# Substitutions in an antibody Fv against YwpF

A methionine at the very start of the chain marks this site on YwpF, a protein from Bacillaceae. The rest of the site consists of strands and loops that mix hydrophobic and charged side chains.

Target sequence: MKTFKIAGFYLAEQDEPQEIELLDGLIINREDDKRSWLIELFVHPKYEELFRELEKREDELKVQVLITHPNNDPALFSARVRELNTLEDGTSVLLEGRLRQMRNEYAKQVLSDLVGKGLSGENLVNTFNTHLKQRKNAPSPSVKET

Starting Fv: VH: QVQLQESGPGLVKPSETLSLTCTVSGFSGKYAFDHWVRQAPGKGLEWLGVIDTKGITSYNTPFTSRLTISVDTSKNQFSLKLSSVTAADTAVYYCARWEGLLSYHWGQGTLVTVSS VL: EIVLTQSPDFQSVTPKEKVTITCRASQSVDSLLHWYQQKPDQSPKLLIKHANKLMSGIPSRFSGSGSGTDFTLTINSLEAEDAATYYCQQIDSSQQTFGQGTKLEIK

Every structure and outcome here is computed, and none comes from a binding experiment. Antibody residues carry HC (heavy chain) or LC (light chain), while residues without a prefix belong to the target. Numbering is sequential along each chain. Each variant is built on the best design so far, called the template, and compared with it.

## HC K30→L

What happens when leucine replaces HC K30 in CDR-H1, whose contacts are unknown because the starting Fv cannot be placed reliably? The variant is disfavored by the calculation. Its placement is also uncertain, so contacts offer no explanation.

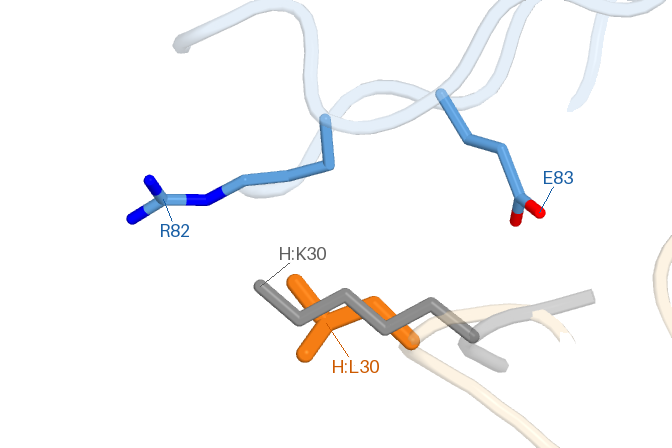
HC K30→L is shown with R82 and E83, with the old side chain gray, the new one orange and target residues blue. Each close-up shows one of several predicted models, with close polar atoms joined by dashes; the description keeps to bonds found in a majority of the models.

## LC D30→F

How does phenylalanine fare in place of LC D30 in CDR-L1, which likewise has no known partners? It is expected to hurt. The Fv still lacks a dependable orientation, leaving the cause unclear.

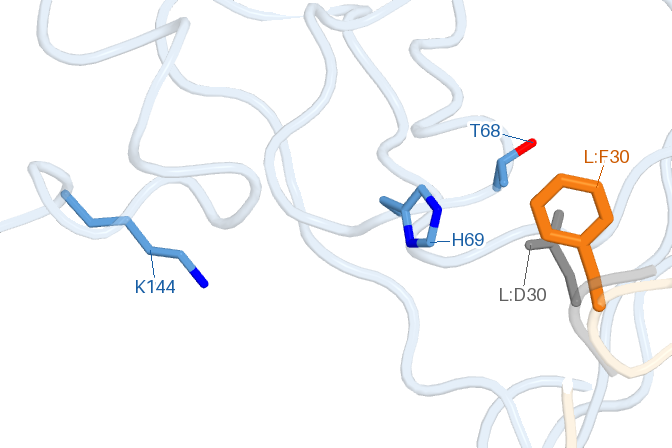
LC D30→F is shown with target T68, H69 and K144.

## LC D92→H

What follows when LC D92 in CDR-L3, also without assignable contacts, becomes histidine? The modelled interaction gets much stronger, and this variant becomes the template.

The Fv now has a defined placement. LC H92 rests against K2 and F4 and hydrogen-bonds to the backbone of T3, including through its own backbone. Its ring probably covers this patch better than a small, charged carboxylate, helping the two backbones pair.

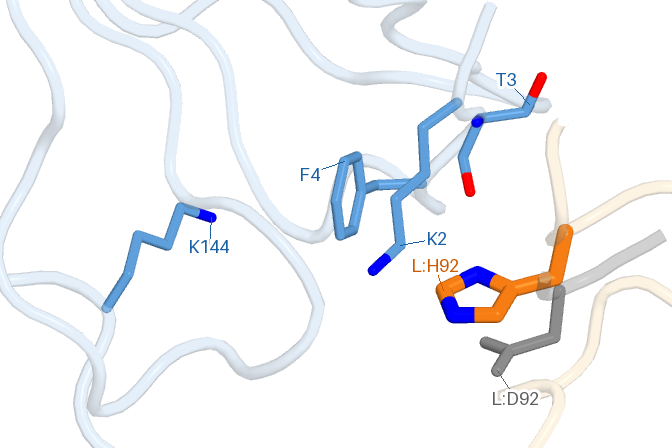
LC D92→H is shown with target K2, T3, F4 and K144.

## HC G29→R/Y31→F

In CDR-H1, HC G29 only grazes E83, while HC Y31 lies against R82 and L94 and makes a backbone hydrogen bond to E83. What do arginine and phenylalanine, respectively, do here? The pair is favored by the calculation, and both substitutions enter the template.

HC R29 forms a salt bridge with E40, and HC F31 keeps the packing on R82 and L94 without the hydrogen bond. Elsewhere, HC L102 gains N85 and LC K53 leaves D24. The new charge pair is a plausible contributor, but this variant cannot separate the two substitutions.

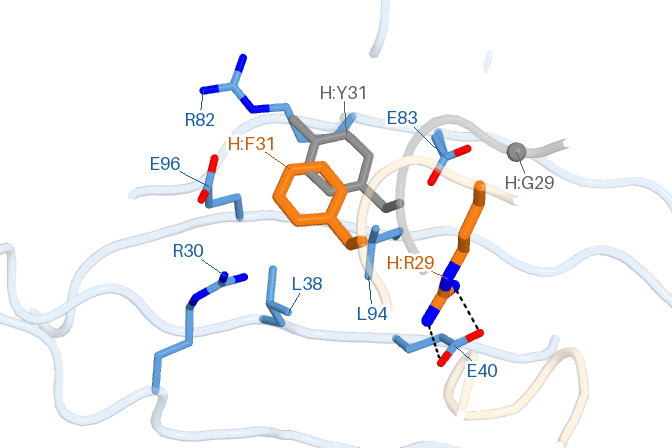
HC G29→R/Y31→F is shown with target residues including E40, R82, E83 and L94.

## HC F31→K

What if lysine replaces the HC F31 ring that sits on R82 and L94? The modelled interaction gets weaker.

HC K31 touches L38 and L94 and forms a salt bridge with E96. However, HC W98 loses L26, and HC L102 loses N85 and L87. The added charge pair apparently does not repay the loss of the ring and of this CDR-H3 packing.

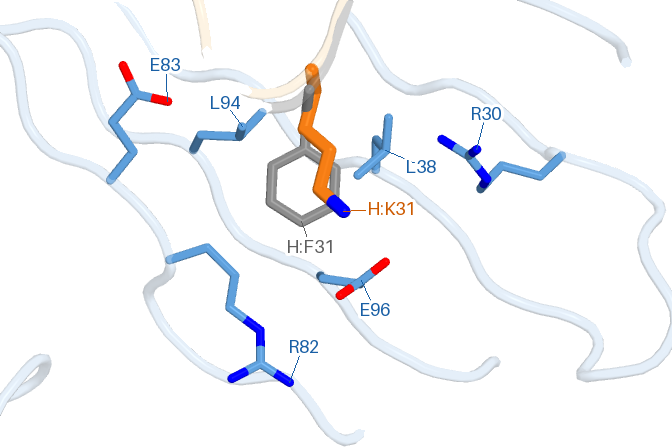
HC F31→K is shown with target residues including L38, R82, L94 and E96.

## HC E99→R

HC E99 in CDR-H3 makes only glancing contact with E40. How does reversing its charge play out? The calculation disfavors it.

HC R99 packs against E40 and L94 and forms salt bridges with E40 and E83. Meanwhile, HC R29 loses its bridge to E40, and HC W98 comes off L26 and I28. The two arginines may be competing for one glutamate.

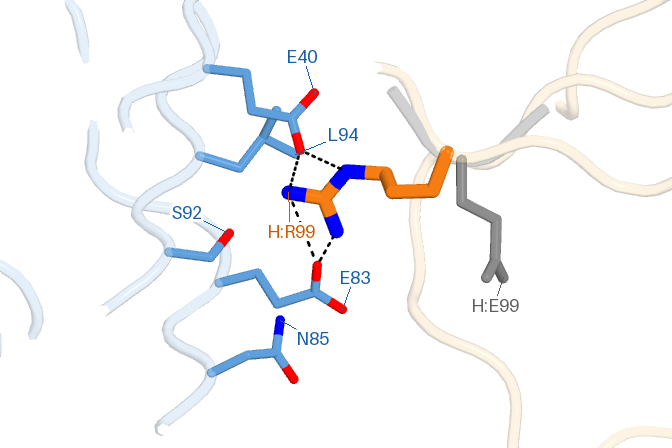
HC E99→R is shown with target residues including E40, E83 and L94.

## HC R29→M

What comes of exchanging HC R29, the salt-bridge partner of E40, for methionine? The exchange is expected to hurt.

HC M29 lies against E83 and N85 but has no charge to offer E40. HC L102 trades N85 for F42, LC L32 gains L26, and HC W98 loses L26 and I28. This suggests that the arginine's charge supplies something a long neutral side chain cannot.

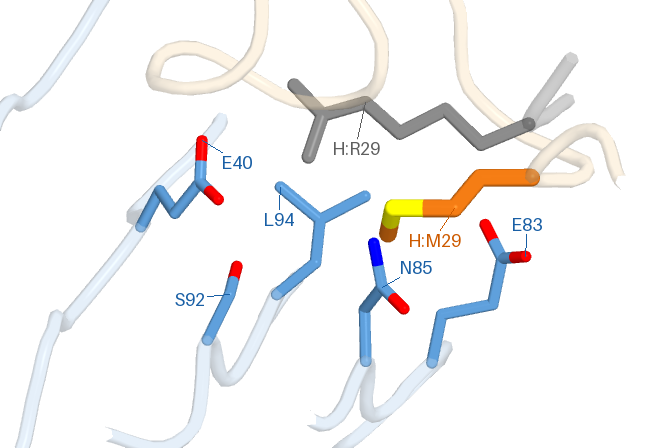
HC R29→M is shown with target residues including E40, E83 and N85.

## HC L102→H

In CDR-H3, HC L102 contacts N85, L87 and S92. How does histidine compare? The modelled interaction stays about the same, and the template keeps leucine.

HC H102 touches F42 and L87, while LC K53 regains D24. One set of contacts seems to stand in for another.

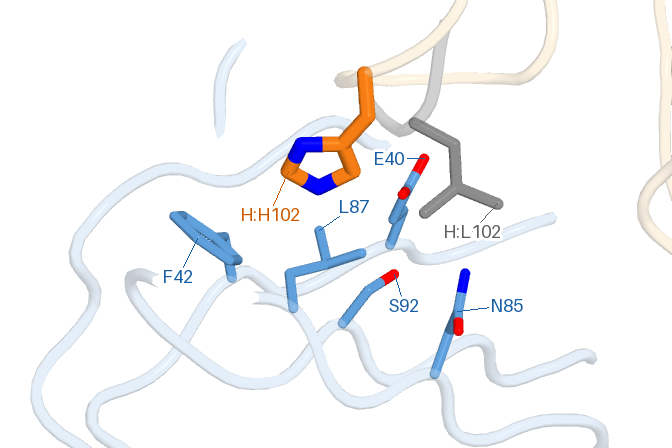
HC L102→H is shown with target residues including F42, N85, L87 and S92.

## LC H50→A

LC H50 in CDR-L2 leans on K5 and L26 and hydrogen-bonds to D24. What does trimming it to alanine do? The calculation has no real preference, so histidine stays.

LC A50 makes no lasting contact, LC K53 comes near the similarly charged K5, and HC L102 loses N85. That these changes cost so little suggests the histidine's contacts are dispensable.

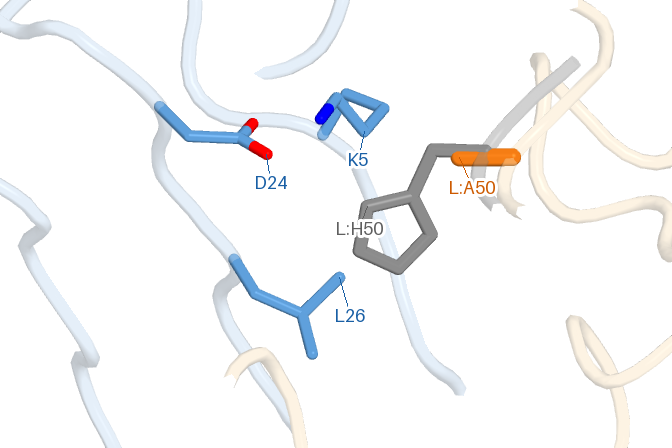
LC H50→A is shown with target K5, D24 and L26.

## HC T53→V

HC T53 in CDR-H2 has no consistent target partner. What is the effect of valine? It is expected neither to help nor to hurt, and is not kept.

HC V53 just brushes R30, so swapping a hydroxyl for a methyl probably changes little at the interface.

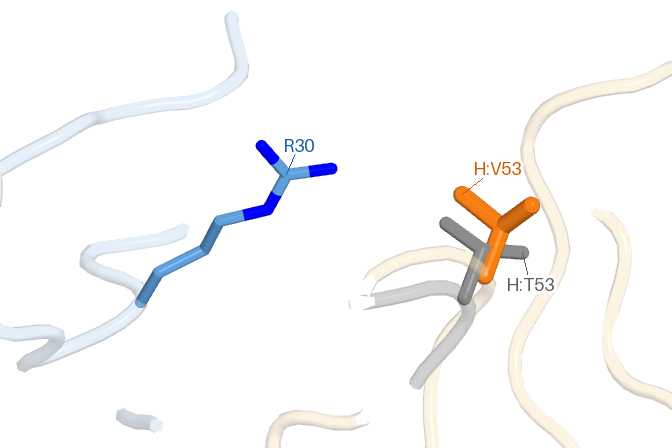
HC T53→V is shown with target R30.

## HC L102→V

What happens when HC L102, on N85, L87 and S92, is shortened to valine? The calculation rates the two about equally, and leucine remains.

HC V102 retains only L87, while HC I56 and HC S58 pick up contacts with M1. Those gains may offset the loss, or the L87 contact may be enough.

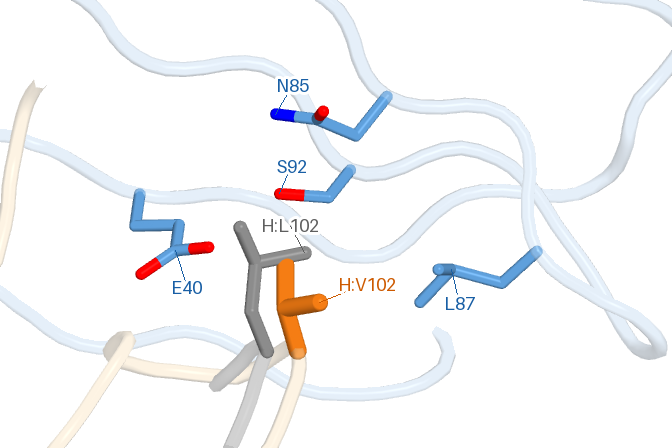
HC L102→V is shown with target E40, N85, L87 and S92.

## HC L101→Y

HC L101 in CDR-H3 nestles against D24, G25, L26 and E40, with a backbone hydrogen bond to E40. How does tyrosine fare? The modelled interaction is essentially unchanged, so the template stands.

HC Y101 keeps these contacts, reaches F42, and hydrogen-bonds to D24 and the G25 backbone. HC S58 also bonds to the M1 backbone. The new hydrogen bonds may merely replace ones made with water.

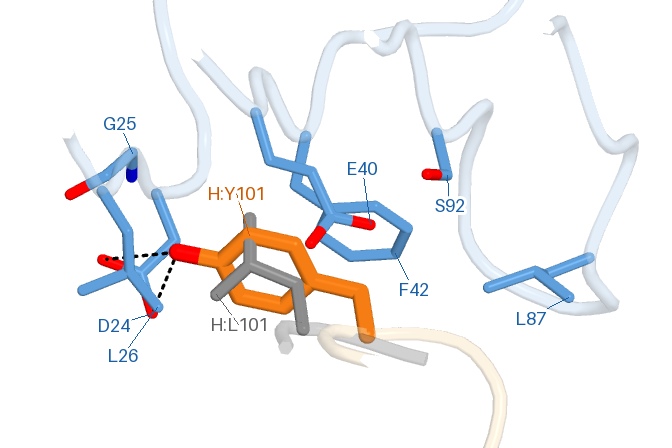
HC L101→Y is shown with target residues including D24, G25, L26, E40 and F42.

## HC I56→V

HC I56 in CDR-H2 rests on D32. What if it becomes valine? The substitution is neither favored nor disfavored by the calculation, and isoleucine stays.

HC V56 still reaches D32, so the missing carbon appears unnecessary for that contact.

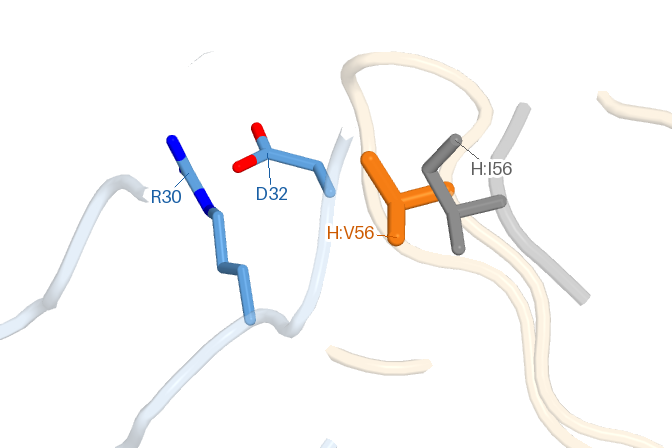
HC I56→V is shown with target R30 and D32.

## HC K54→D

HC K54 in CDR-H2 forms a salt bridge with E96 and lies against the positively charged R30. What does aspartate do here? It is strongly favored by the calculation and joins the template.

HC D54 forms salt bridges with both R30 and R82, although it sits near the negative E96. HC D52, HC I56 and HC S58 gain contacts with M1. HC W98 loses L26 and I28, and HC L101 loses its backbone bond to E40. Replacing repulsion from one arginine with attraction to two likely outweighs these costs.

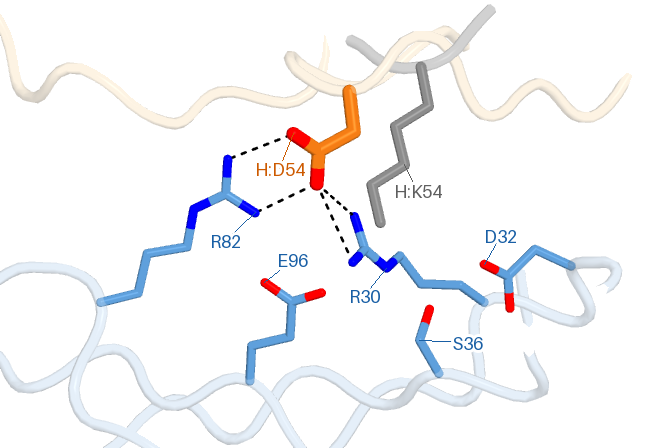
HC K54→D is shown with target residues including R30, R82 and E96.

## LC H50→I

In this template, LC H50 touches only L26. How does isoleucine compare? The modelled interaction holds about level, and histidine is retained.

LC I50 contacts K5 and L26, and LC K53 gains D24, but LC L32 loses K5. As with alanine, the position seems tolerant.

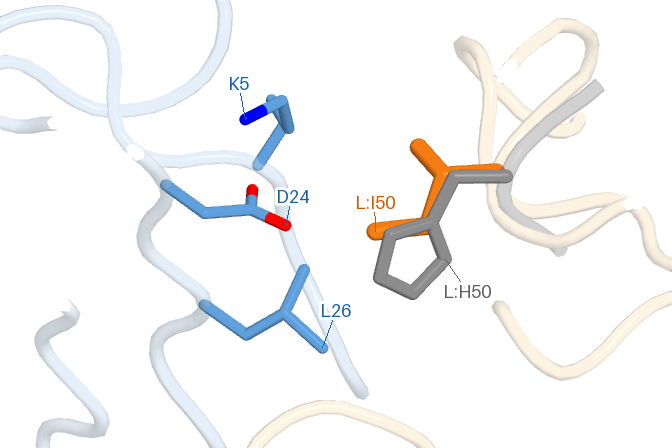
LC H50→I is shown with target K5, D24 and L26.

## The overall best design

The top variant carries HC G29→R/Y31→F/K54→D and LC D92→H. Its interface is confidently predicted, and the calculation favors it far above the start.

Final Fv: VH: QVQLQESGPGLVKPSETLSLTCTVSGFSRKFAFDHWVRQAPGKGLEWLGVIDTDGITSYNTPFTSRLTISVDTSKNQFSLKLSSVTAADTAVYYCARWEGLLSYHWGQGTLVTVSS VL: EIVLTQSPDFQSVTPKEKVTITCRASQSVDSLLHWYQQKPDQSPKLLIKHANKLMSGIPSRFSGSGSGTDFTLTINSLEAEDAATYYCQQIHSSQQTFGQGTKLEIK

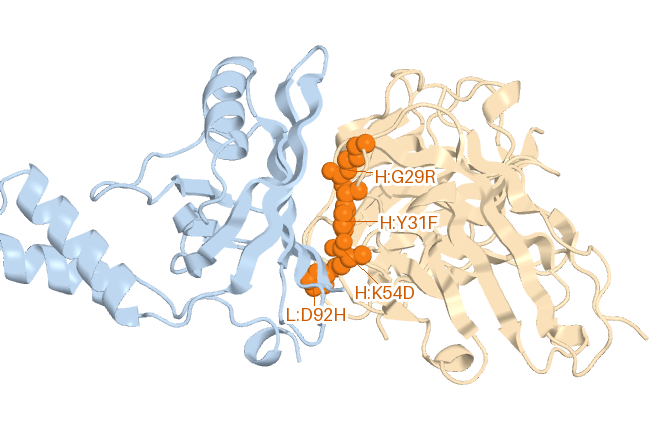
The whole complex shows the target in pale blue and the Fv in pale orange, with side chains that differ from the start as orange spheres.

## What this target wants from a binder

The predictions most clearly favor histidine at LC 92, against F4 and the T3 backbone, and aspartate at HC 54, paired with R30 and R82. They also favor arginine at HC 29 for E40 and an aromatic ring at HC 31 over L38, R82 and L94.

Around these, HC F33 covers M1, I28 and L38, and HC D52 pairs with R30, though neither was varied. HC L101 and HC L102 pack against the strands and accept the alternatives tried, as do HC T53, HC I56 and LC H50.

The predictions argue against lysine at HC 31 or HC 54, methionine at HC 29, aspartate at LC 92, and a second arginine reaching E40 from HC 99. Leucine at HC 30 and phenylalanine at LC 30 are also disfavored in the starting Fv, for unknown reasons. Overall, a new salt bridge is expected to help here when it suits the neighboring charges and does not displace an existing charge pair or a well-placed ring at its own position.